Mutations in a minibinder against a STAS/SEC14 domain-containing protein

The target was a STAS/SEC14 domain-containing protein from Anaerolineae.

Target sequence, possibly one domain of the protein: MGHSIQWDNEEKTVVFQQYTDTPVKDDLYYLAEESAALLKSVLHTVHLIIDERMIKLTLTSADIKFLEKNVPPNQGVVVVLVNKNDLNYKKFVQNFGQKLAPNAFFQTYFATTPEEARKFLQDHFDVHYP

Starting binder sequence: MLTKEEKLKKYQELLKRHIYVRDNSKDPYEMADKIQPIAYEAMKISGENPDLIKKKYIEARNDSADMAESFAQFVYYDLKDKIEELKKELAQ

In silico complex, binder last:
């Protein structure tokens, strides 16, 4: 299985998703469904960290529409971990996605390390890590 | 209304044109300019909004060479995905 997902903090305000080993396109769909199940298990806003450093995720128009149909109402901001070589491509996809999928791409940010993403959420979105 | 076989052939032709443009453009701006009509036609075939992809091409083209290249890359992967999906459907 080319993905994993878990709560990132004790308060269950951040979900961390990652692609691992040899991910395939279906891992995108599995992660979206598993993430939605986690977010629906609580009543408060939940932010996402999505580690895409192991894969150049080639989202298409169909993938973007799927994500929009499956965004939970309590989804907060999304921080995507990217390699610098993929940043401009992922920015294009984010900008295109904002028009097709305004809820799934509502507030998407980029970082290069998990530590950077966690600090961003702590500084700007009232997230706590011990 | 096109059949799945007709759509597949059209996407394959568009991909061949995309590869030719990529291999024969002098810079990312020229490449993006030549890819835009390919993207427009691909969206029409799929029933998606071709004016949206044109708007995003304009924004990318005006932003930077890297963003112009990113537009062309998106169209490449989108075409490949459409082709692969149709091949799977037709193989059933």
């Amino acid at each position: 299985m080319g993905h994993s997902i878990q709560w990132d903090n004790e308060e269950k305000t951040v979900v961390f998703q990652q692609y691992t080993d040899t991910p395939v396109k279906d891992d995108l769909y599995y992660l979206a469904e598993e993430s939605a199940a986690l977010l629906k298990s609580v009543l408060h806003t939940v932010h996402l960290i999505i580690d895409e450093r192991m894969i150049k995720l080639t989202l298409t128009s169909a993938d973007i529409k799927f994500l929009e149909k499956n965004v939970p109402p309590n989804q907060g901001v999304v921080v995507v971990l990217v390699n610098k070589n993929d940043l401009n491509y992922k920015k294009f996809v984010q900008n295109f996605g904002q028009k097709l999928a305004p809820n799934a791409f509502f507030q998407t940010y980029f970082a290069t390390t998990p530590e950077e993403a966690r600090k961003f959420l702590q500084d700007h979105f009232d997230v706590h890590y011990p | 209304m096109l059949t799945k076989e007709e759509k597949l052939k059209k996407y394959q032709e568009l991909l061949k044109r995309h590869i030719y443009v990529r291999d024969n453009s002098k810079d990312p701006y020229e490449m993006a300019d030549k890819i835009q009509p390919i993207a427009y036609e691909a969206m029409k075939i799929s029933g998606e909004n071709p004016d949206l992809i044109k708007k995003k091409y304009i924004e990318a083209r005006n932003d930077s060479a890297d963003m112009a290249e990113s537009f062309a890359q998106f169209v490449y992967y989108d075409l490949k995905d459409k082709i692969e999906e149709l091949k799977k459907e037709l193989a059933q």

All structures and outcomes here came from prediction, with designs ranked by computed score rather than measured affinity.

Trial 1. Phe74Pro replaced a ring in the binder's fourth helix that lay against target Phe92 and Phe96. The variant scored far below the starting design, which remained the incumbent. The model could not place it reliably on the target. Proline both removes the aromatic surface and interrupts helical hydrogen bonding, and either could have been responsible.

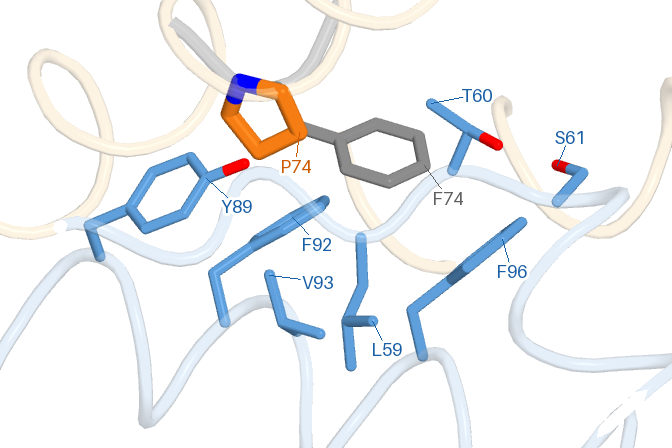
Phe74Pro overlaid on the earlier pose near target Phe92 and Phe96, with the old side chain gray, the new one orange and target residues blue. Only one of the repeated predictions is pictured each time, with dashes for its possible hydrogen bonds; the text counts only contacts that most of the models share.

Trial 2. Tyr77Phe removed the hydroxyl from a fourth-helix residue that touched target Lys56, Thr58 and Tyr89. Predicted binding was sharply reduced, and Tyr77 stayed. No dependable complex emerged. The hydroxyl may have suited these partly polar neighbours, but no hydrogen bond had been assigned to it, so the contacts did not explain so large a loss.

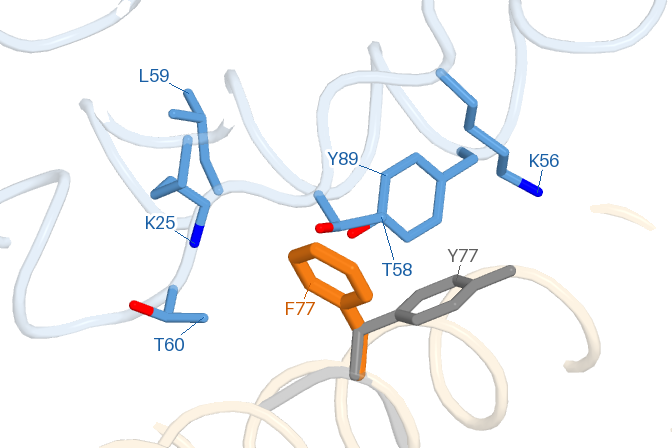
Tyr77Phe overlaid on the earlier pose, with target Lys56, Thr58 and Tyr89.

Trial 3. Glu48Ile and Phe71Tyr were made together. Glu48, in a binder loop, had formed a hydrogen bond to target Ser61 and a salt bridge to target Lys65, while Phe71, in the fourth helix, rested on target Phe92. The pair was superior by the score and became the incumbent. Ile48 packed against target Lys65 and Leu100, and Tyr71 kept the contact with Phe92. Elsewhere, binder Met43 reached target Phe96 and binder Asp78 and Lys82 gained hydrogen bonds to Ser61, although binder Leu52 and Gln73 lost contacts. Nonpolar packing may have served the loop better than exposed polar bonds, but this trial alone could not separate the mutations.

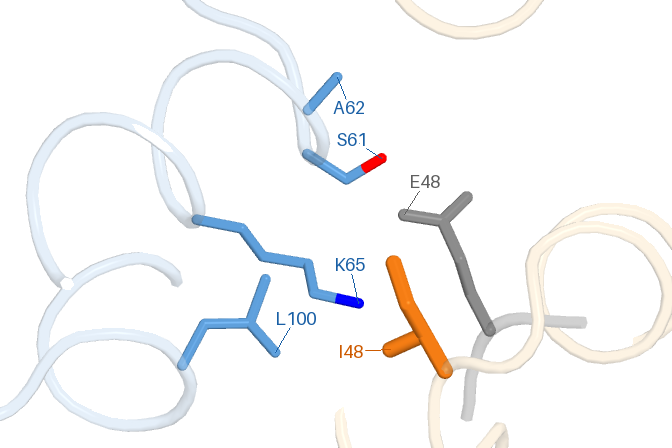
Glu48Ile beside target Ser61, Lys65 and Leu100.

Trial 4. Ala60Met lengthened a third-helix side chain whose methyl group touched target Phe92. The predicted effect was strongly negative, so alanine was retained. The variant's position on the target was uncertain. With binder residues 56, 67, 71 and 74 already gathered around Phe92, there was probably too little room for methionine.

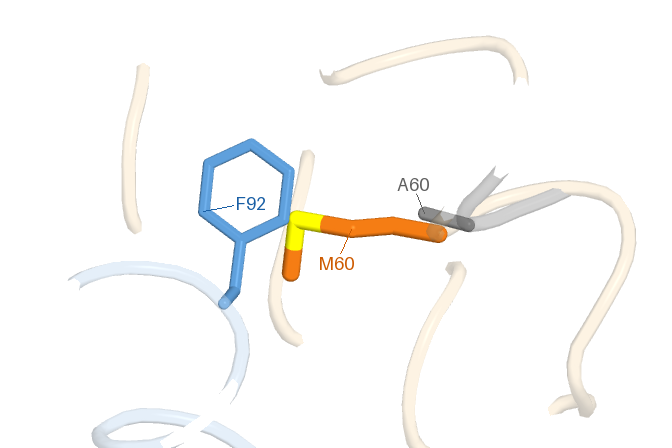
Ala60Met overlaid on the earlier pose, next to target Phe92.

Trial 5. Glu85Arg reversed the charge of a fourth-helix residue that had no consistent contact with the target. Predicted binding improved, and the mutation was carried forward. Arg85 formed a salt bridge with target Asp63, hydrogen-bonded to target Tyr29 and touched target Ala62. Its length and positive charge apparently extended the interface enough to outweigh two losses: the salt bridge from binder Asp81 to target Lys25, and the packing of binder Met67 against target Lys91.

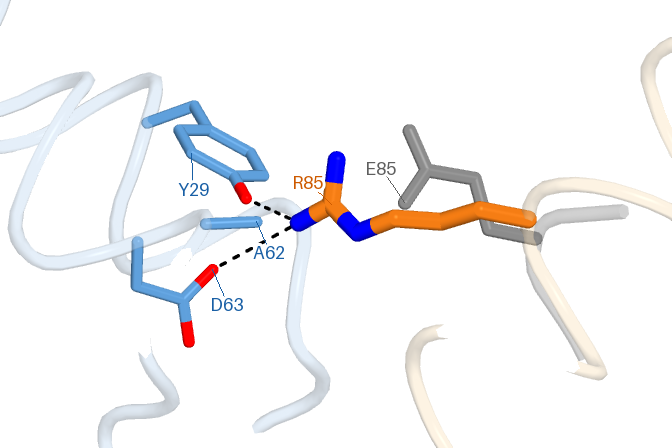
Glu85Arg with target Tyr29, Ala62 and Asp63.

Trial 6. Asp81Tyr changed a fourth-helix residue that hydrogen-bonded to and packed against target Thr60, while lying near the like charge of target Asp63. By the model, the variant was much less likely to bind, and it was dropped. It gave no trustworthy bound arrangement. Any relief of charge repulsion was presumably outweighed by the ring's bulk or by disruption of the Thr60 bond.

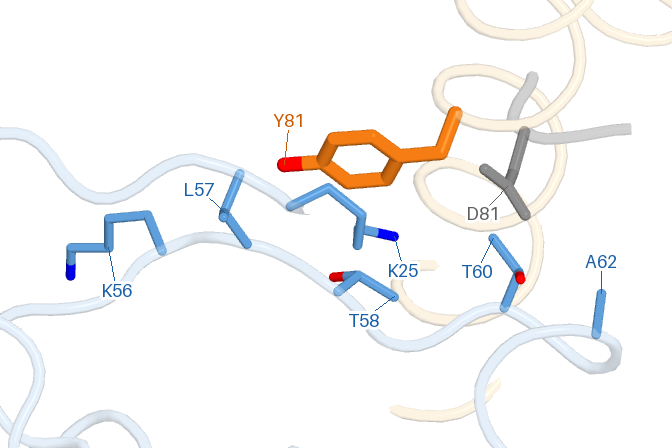
Asp81Tyr among target Lys25, Thr58, Thr60 and Ala62.

Trial 7. Tyr71Phe and Asp78Glu both altered the fourth helix. Tyr71 had contacted target Phe92, and Asp78 had made hydrogen bonds to target Ser61, including its backbone. This combination scored above the incumbent and replaced it. Phe71 still met Phe92, while Glu78 preserved the hydrogen bonds and added packing against Ser61. Binder Leu52 also regained target Phe96 and Lys99. Glutamate's extra methylene may have let the carboxylate reach Ser61 more comfortably, though the two mutations were not separated here.

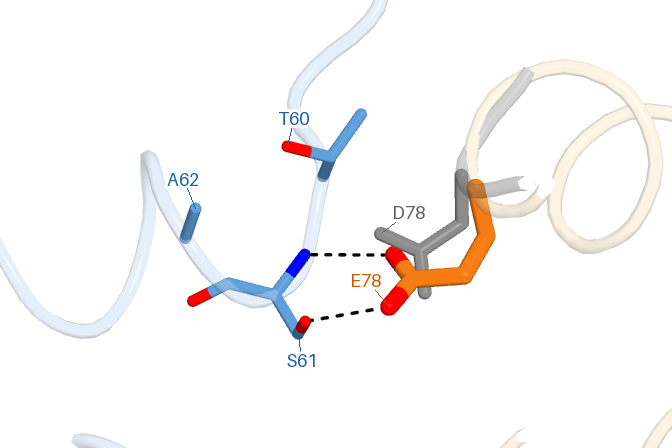
Asp78Glu alongside target Thr60, Ser61 and Ala62.

Trial 8. Phe74Ile and Glu78Met exchanged the fourth-helix ring that lay on target Phe92 and Phe96 and the carboxylate that held target Ser61. The result was far inferior by the score, and neither mutation was kept. The modelled complex was too uncertain for its contacts to be read. Isoleucine lacks the ring's broad face and methionine is a poor hydrogen-bond acceptor, so either or both could have done the damage.

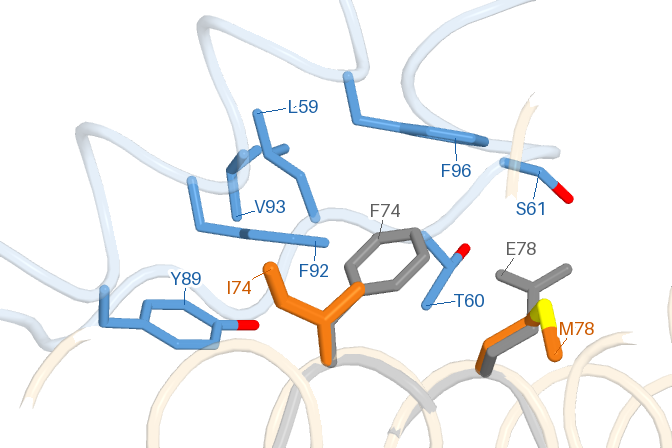
Phe74Ile and Glu78Met overlaid on the earlier pose, with target Ser61, Phe92 and Phe96.

Trial 9. Lys56Ser shortened a residue in the binder's third helix that stretched across target Phe92, Asn95, Phe96 and Lys99. The predicted effect was positive, making this variant the incumbent. Ser56 still touched both rings and formed a hydrogen bond to Asn95. Target Lys99 gained a salt bridge with binder Glu59 and packing from binder Lys55. Removing a long, positively charged neighbour plausibly allowed Lys99 to settle against the binder.

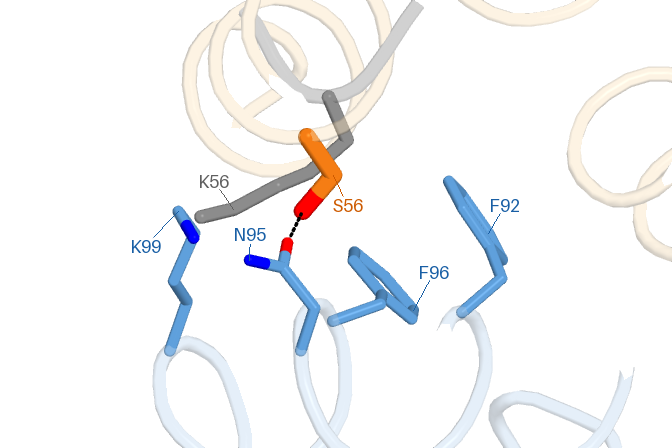
Binder Lys56Ser facing target Phe92, Asn95, Phe96 and Lys99.

Trial 10. Ser70His and Phe71Trp enlarged adjacent fourth-helix residues. Ser70 had hydrogen-bonded to the backbone of target Asn88 and Tyr89, and Phe71 had leaned on target Phe92. The variant scored below the incumbent and was set aside. Both new rings touched the same partners, but the backbone bonds disappeared, as did the bond from binder Ser56 to target Asn95. Binder Asp66 gained one to Asn88. Lost hydrogen bonds or crowding around Phe92 could explain the decline, with neither mutation singled out.

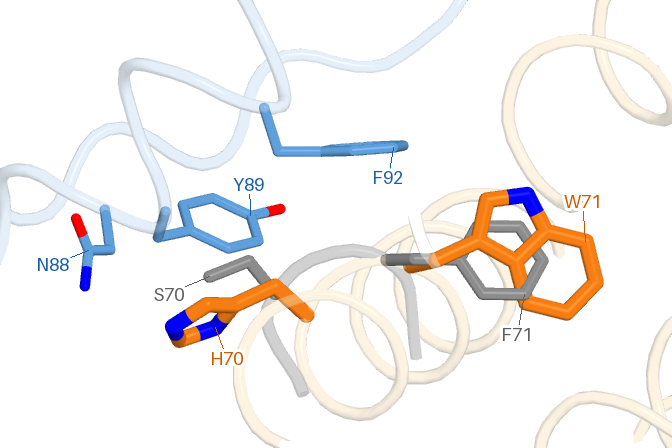
Ser70His and Phe71Trp with target Asn88, Tyr89 and Phe92.

Trial 11. Lys55Asp reversed the charge of a third-helix residue lying against target Lys99. Predicted binding was essentially unchanged, and the incumbent kept Lys55. Asp55 touched Lys99 without forming a salt bridge. An extra negative charge may have offered little because binder Glu59 already paired with that lysine.

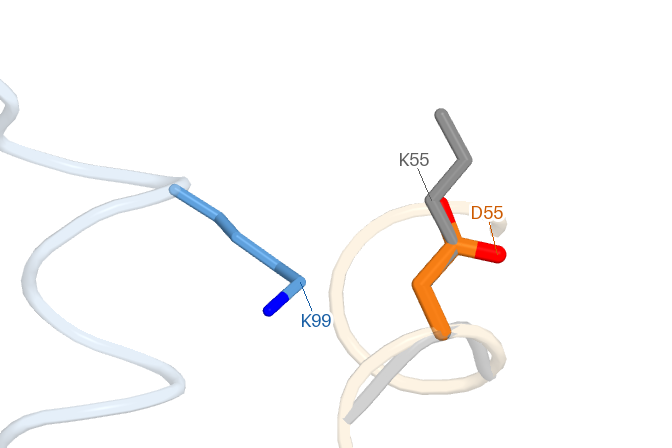
Lys55Asp next to target Lys99.

Trial 12. Leu52Glu was combined with Lys82Thr. Leu52, in the third helix, had packed against target Lys99 and Leu100, while Lys82, in the fourth, had hydrogen-bonded to target Ser61. Together they greatly reduced predicted binding, and the incumbent stood. The binder shifted on the target, with Glu52 only grazing Lys99 and Thr82 finding no lasting partner. The salt bridge from binder Glu59 to Lys99 also vanished. A charge beside nonpolar Leu100 and a shorter reach toward Ser61 were both plausible causes.

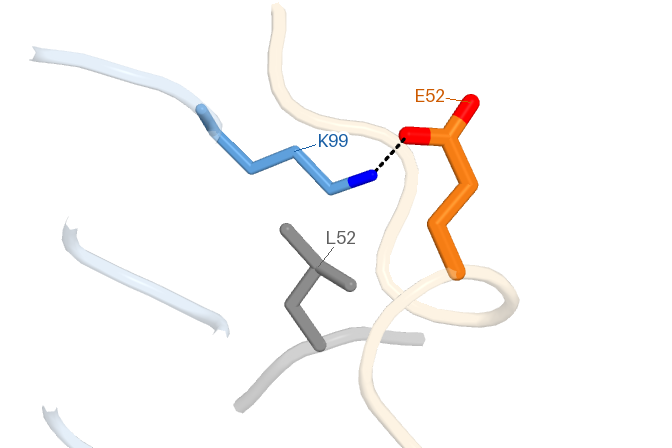
Leu52Glu near target Lys99, with the earlier binder overlaid on the new pose.

Trial 13. Phe71Tyr, this time alone, added a hydroxyl to the fourth-helix ring touching target Phe92. The variant scored about level with the incumbent, so Phe71 remained. Tyrosine made the same contact, suggesting that the hydroxyl mattered little. This pointed to Glu48Ile and Asp78Glu as the useful mutations in trials 3 and 7, although the surrounding sequence had since changed.

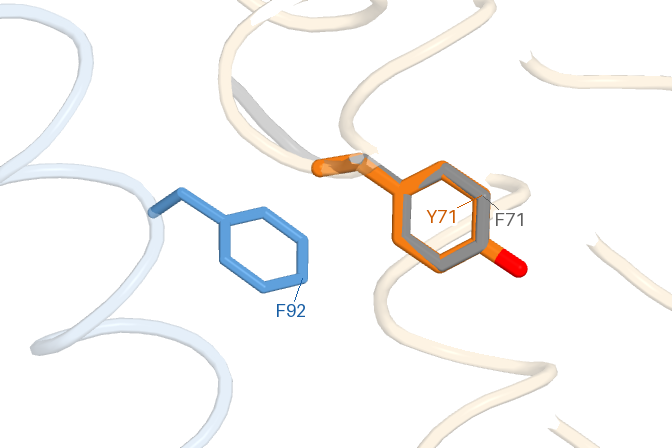
Phe71Tyr beside target Phe92.

Trial 14. Asp66Thr put a neutral, hydroxyl-bearing side chain at a fourth-helix position that contacted target Asn88. The predicted effect was negligible, and the mutation was not adopted. Thr66 kept the packing and added a hydrogen bond to Asn88. That bond may simply have replaced one to water, giving little net gain.

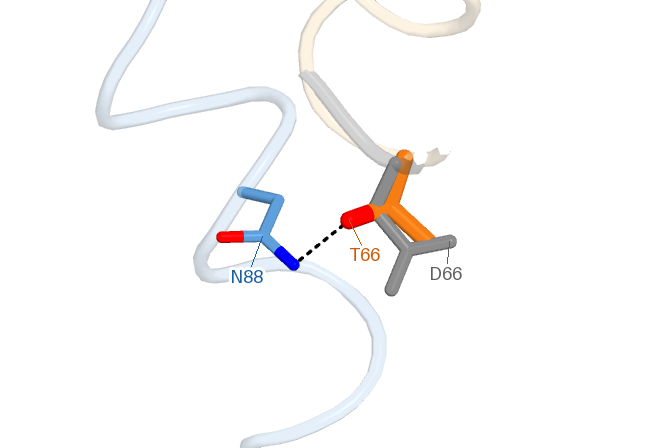
Asp66Thr with target Asn88.

Trial 15. Phe74Asn and Glu78Asp shrank two fourth-helix residues. In the incumbent, Phe74 touched target Thr60, Phe92 and Phe96, and Glu78 both bonded to and packed against target Ser61. The model rated this variant far less likely to bind, and it was discarded. No convincing placement was found. Because Asp78 had been compatible with a well-defined complex earlier, suspicion fell mainly on the polar asparagine facing the target's rings, though the shorter acid may have contributed.

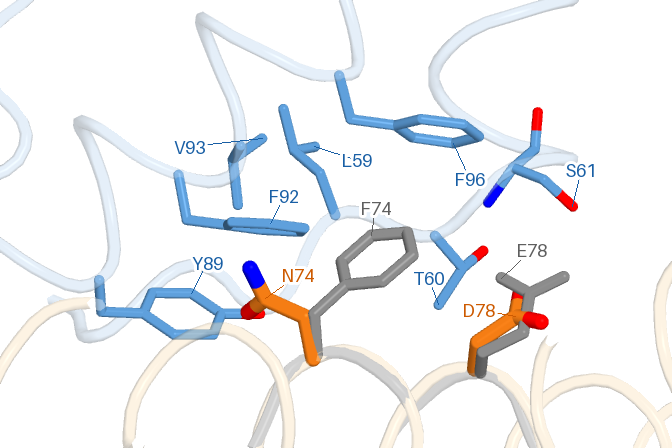
Phe74Asn and Glu78Asp overlaid on the earlier pose, near target Thr60, Ser61, Phe92 and Phe96.

Trial 16. Glu78Tyr substituted an aromatic ring for the fourth-helix acid that hydrogen-bonded to target Ser61, backbone included. By the score it was greatly inferior, and Glu78 was retained. Tyr78 packed against target Thr60 and Ser61 and kept a hydrogen bond to the serine, but not to its backbone. Binder Asp81 regained its salt bridge with target Lys25 yet lost its bond to Thr60, and binder Arg85 lost its bond to target Tyr29. The bulky ring seemed to disturb a polar network that added packing could not replace.

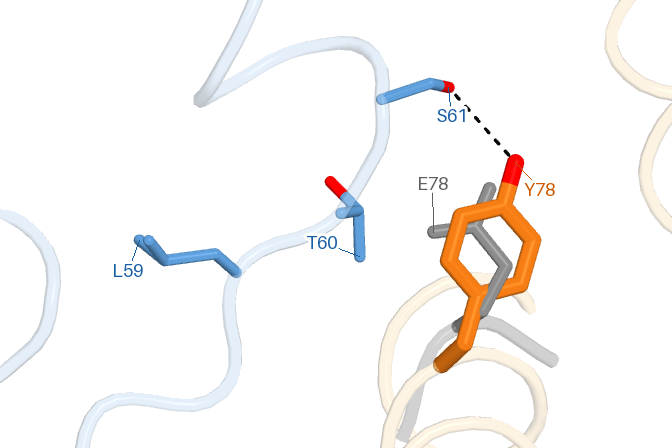
Glu78Tyr alongside target Leu59, Thr60 and Ser61.

The best design overall was the incumbent from trial 9, carrying Glu48Ile, Lys56Ser, Asp78Glu and Glu85Arg. It scored far above the start, and its interface was predicted with confidence.

Final binder sequence: MLTKEEKLKKYQELLKRHIYVRDNSKDPYEMADKIQPIAYEAMKISGINPDLIKKSYIEARNDSADMAESFAQFVYYELKDKIERLKKELAQ

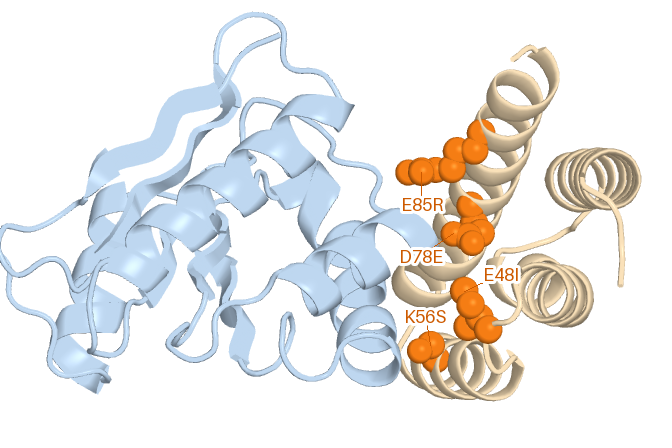
The whole final complex, with the target pale blue, the binder pale orange and side chains that differ from the start as orange spheres.

The predictions favored a binder that covered target Phe92 and Phe96 with closely fitting nonpolar side chains: phenylalanine at binder position 74, a small alanine at 60, and phenylalanine or tyrosine at 71, supported by Met43, Ile53 and Met67. Around that patch, the preferred binder had Ser56 bonding to target Asn95, Glu59 pairing with target Lys99, and Tyr77 with its hydroxyl intact. Support for binder Ile48, Leu52 and Ser70 came from paired mutations, and Ile48 was not among the final model's contacts.

Along target residues 60 to 63, the predictions favored a polar network: binder Glu78 and Lys82 bonding to target Ser61, binder Asp81 to target Thr60, and binder Arg85 to target Asp63 and Tyr29. They argued against bulky replacements at binder positions 60, 78 and 81, and against designs that gave up the ring at 74 or the hydrogen bonds to the target's backbone. The mutations tried at binder positions 55 and 66 made little predicted difference.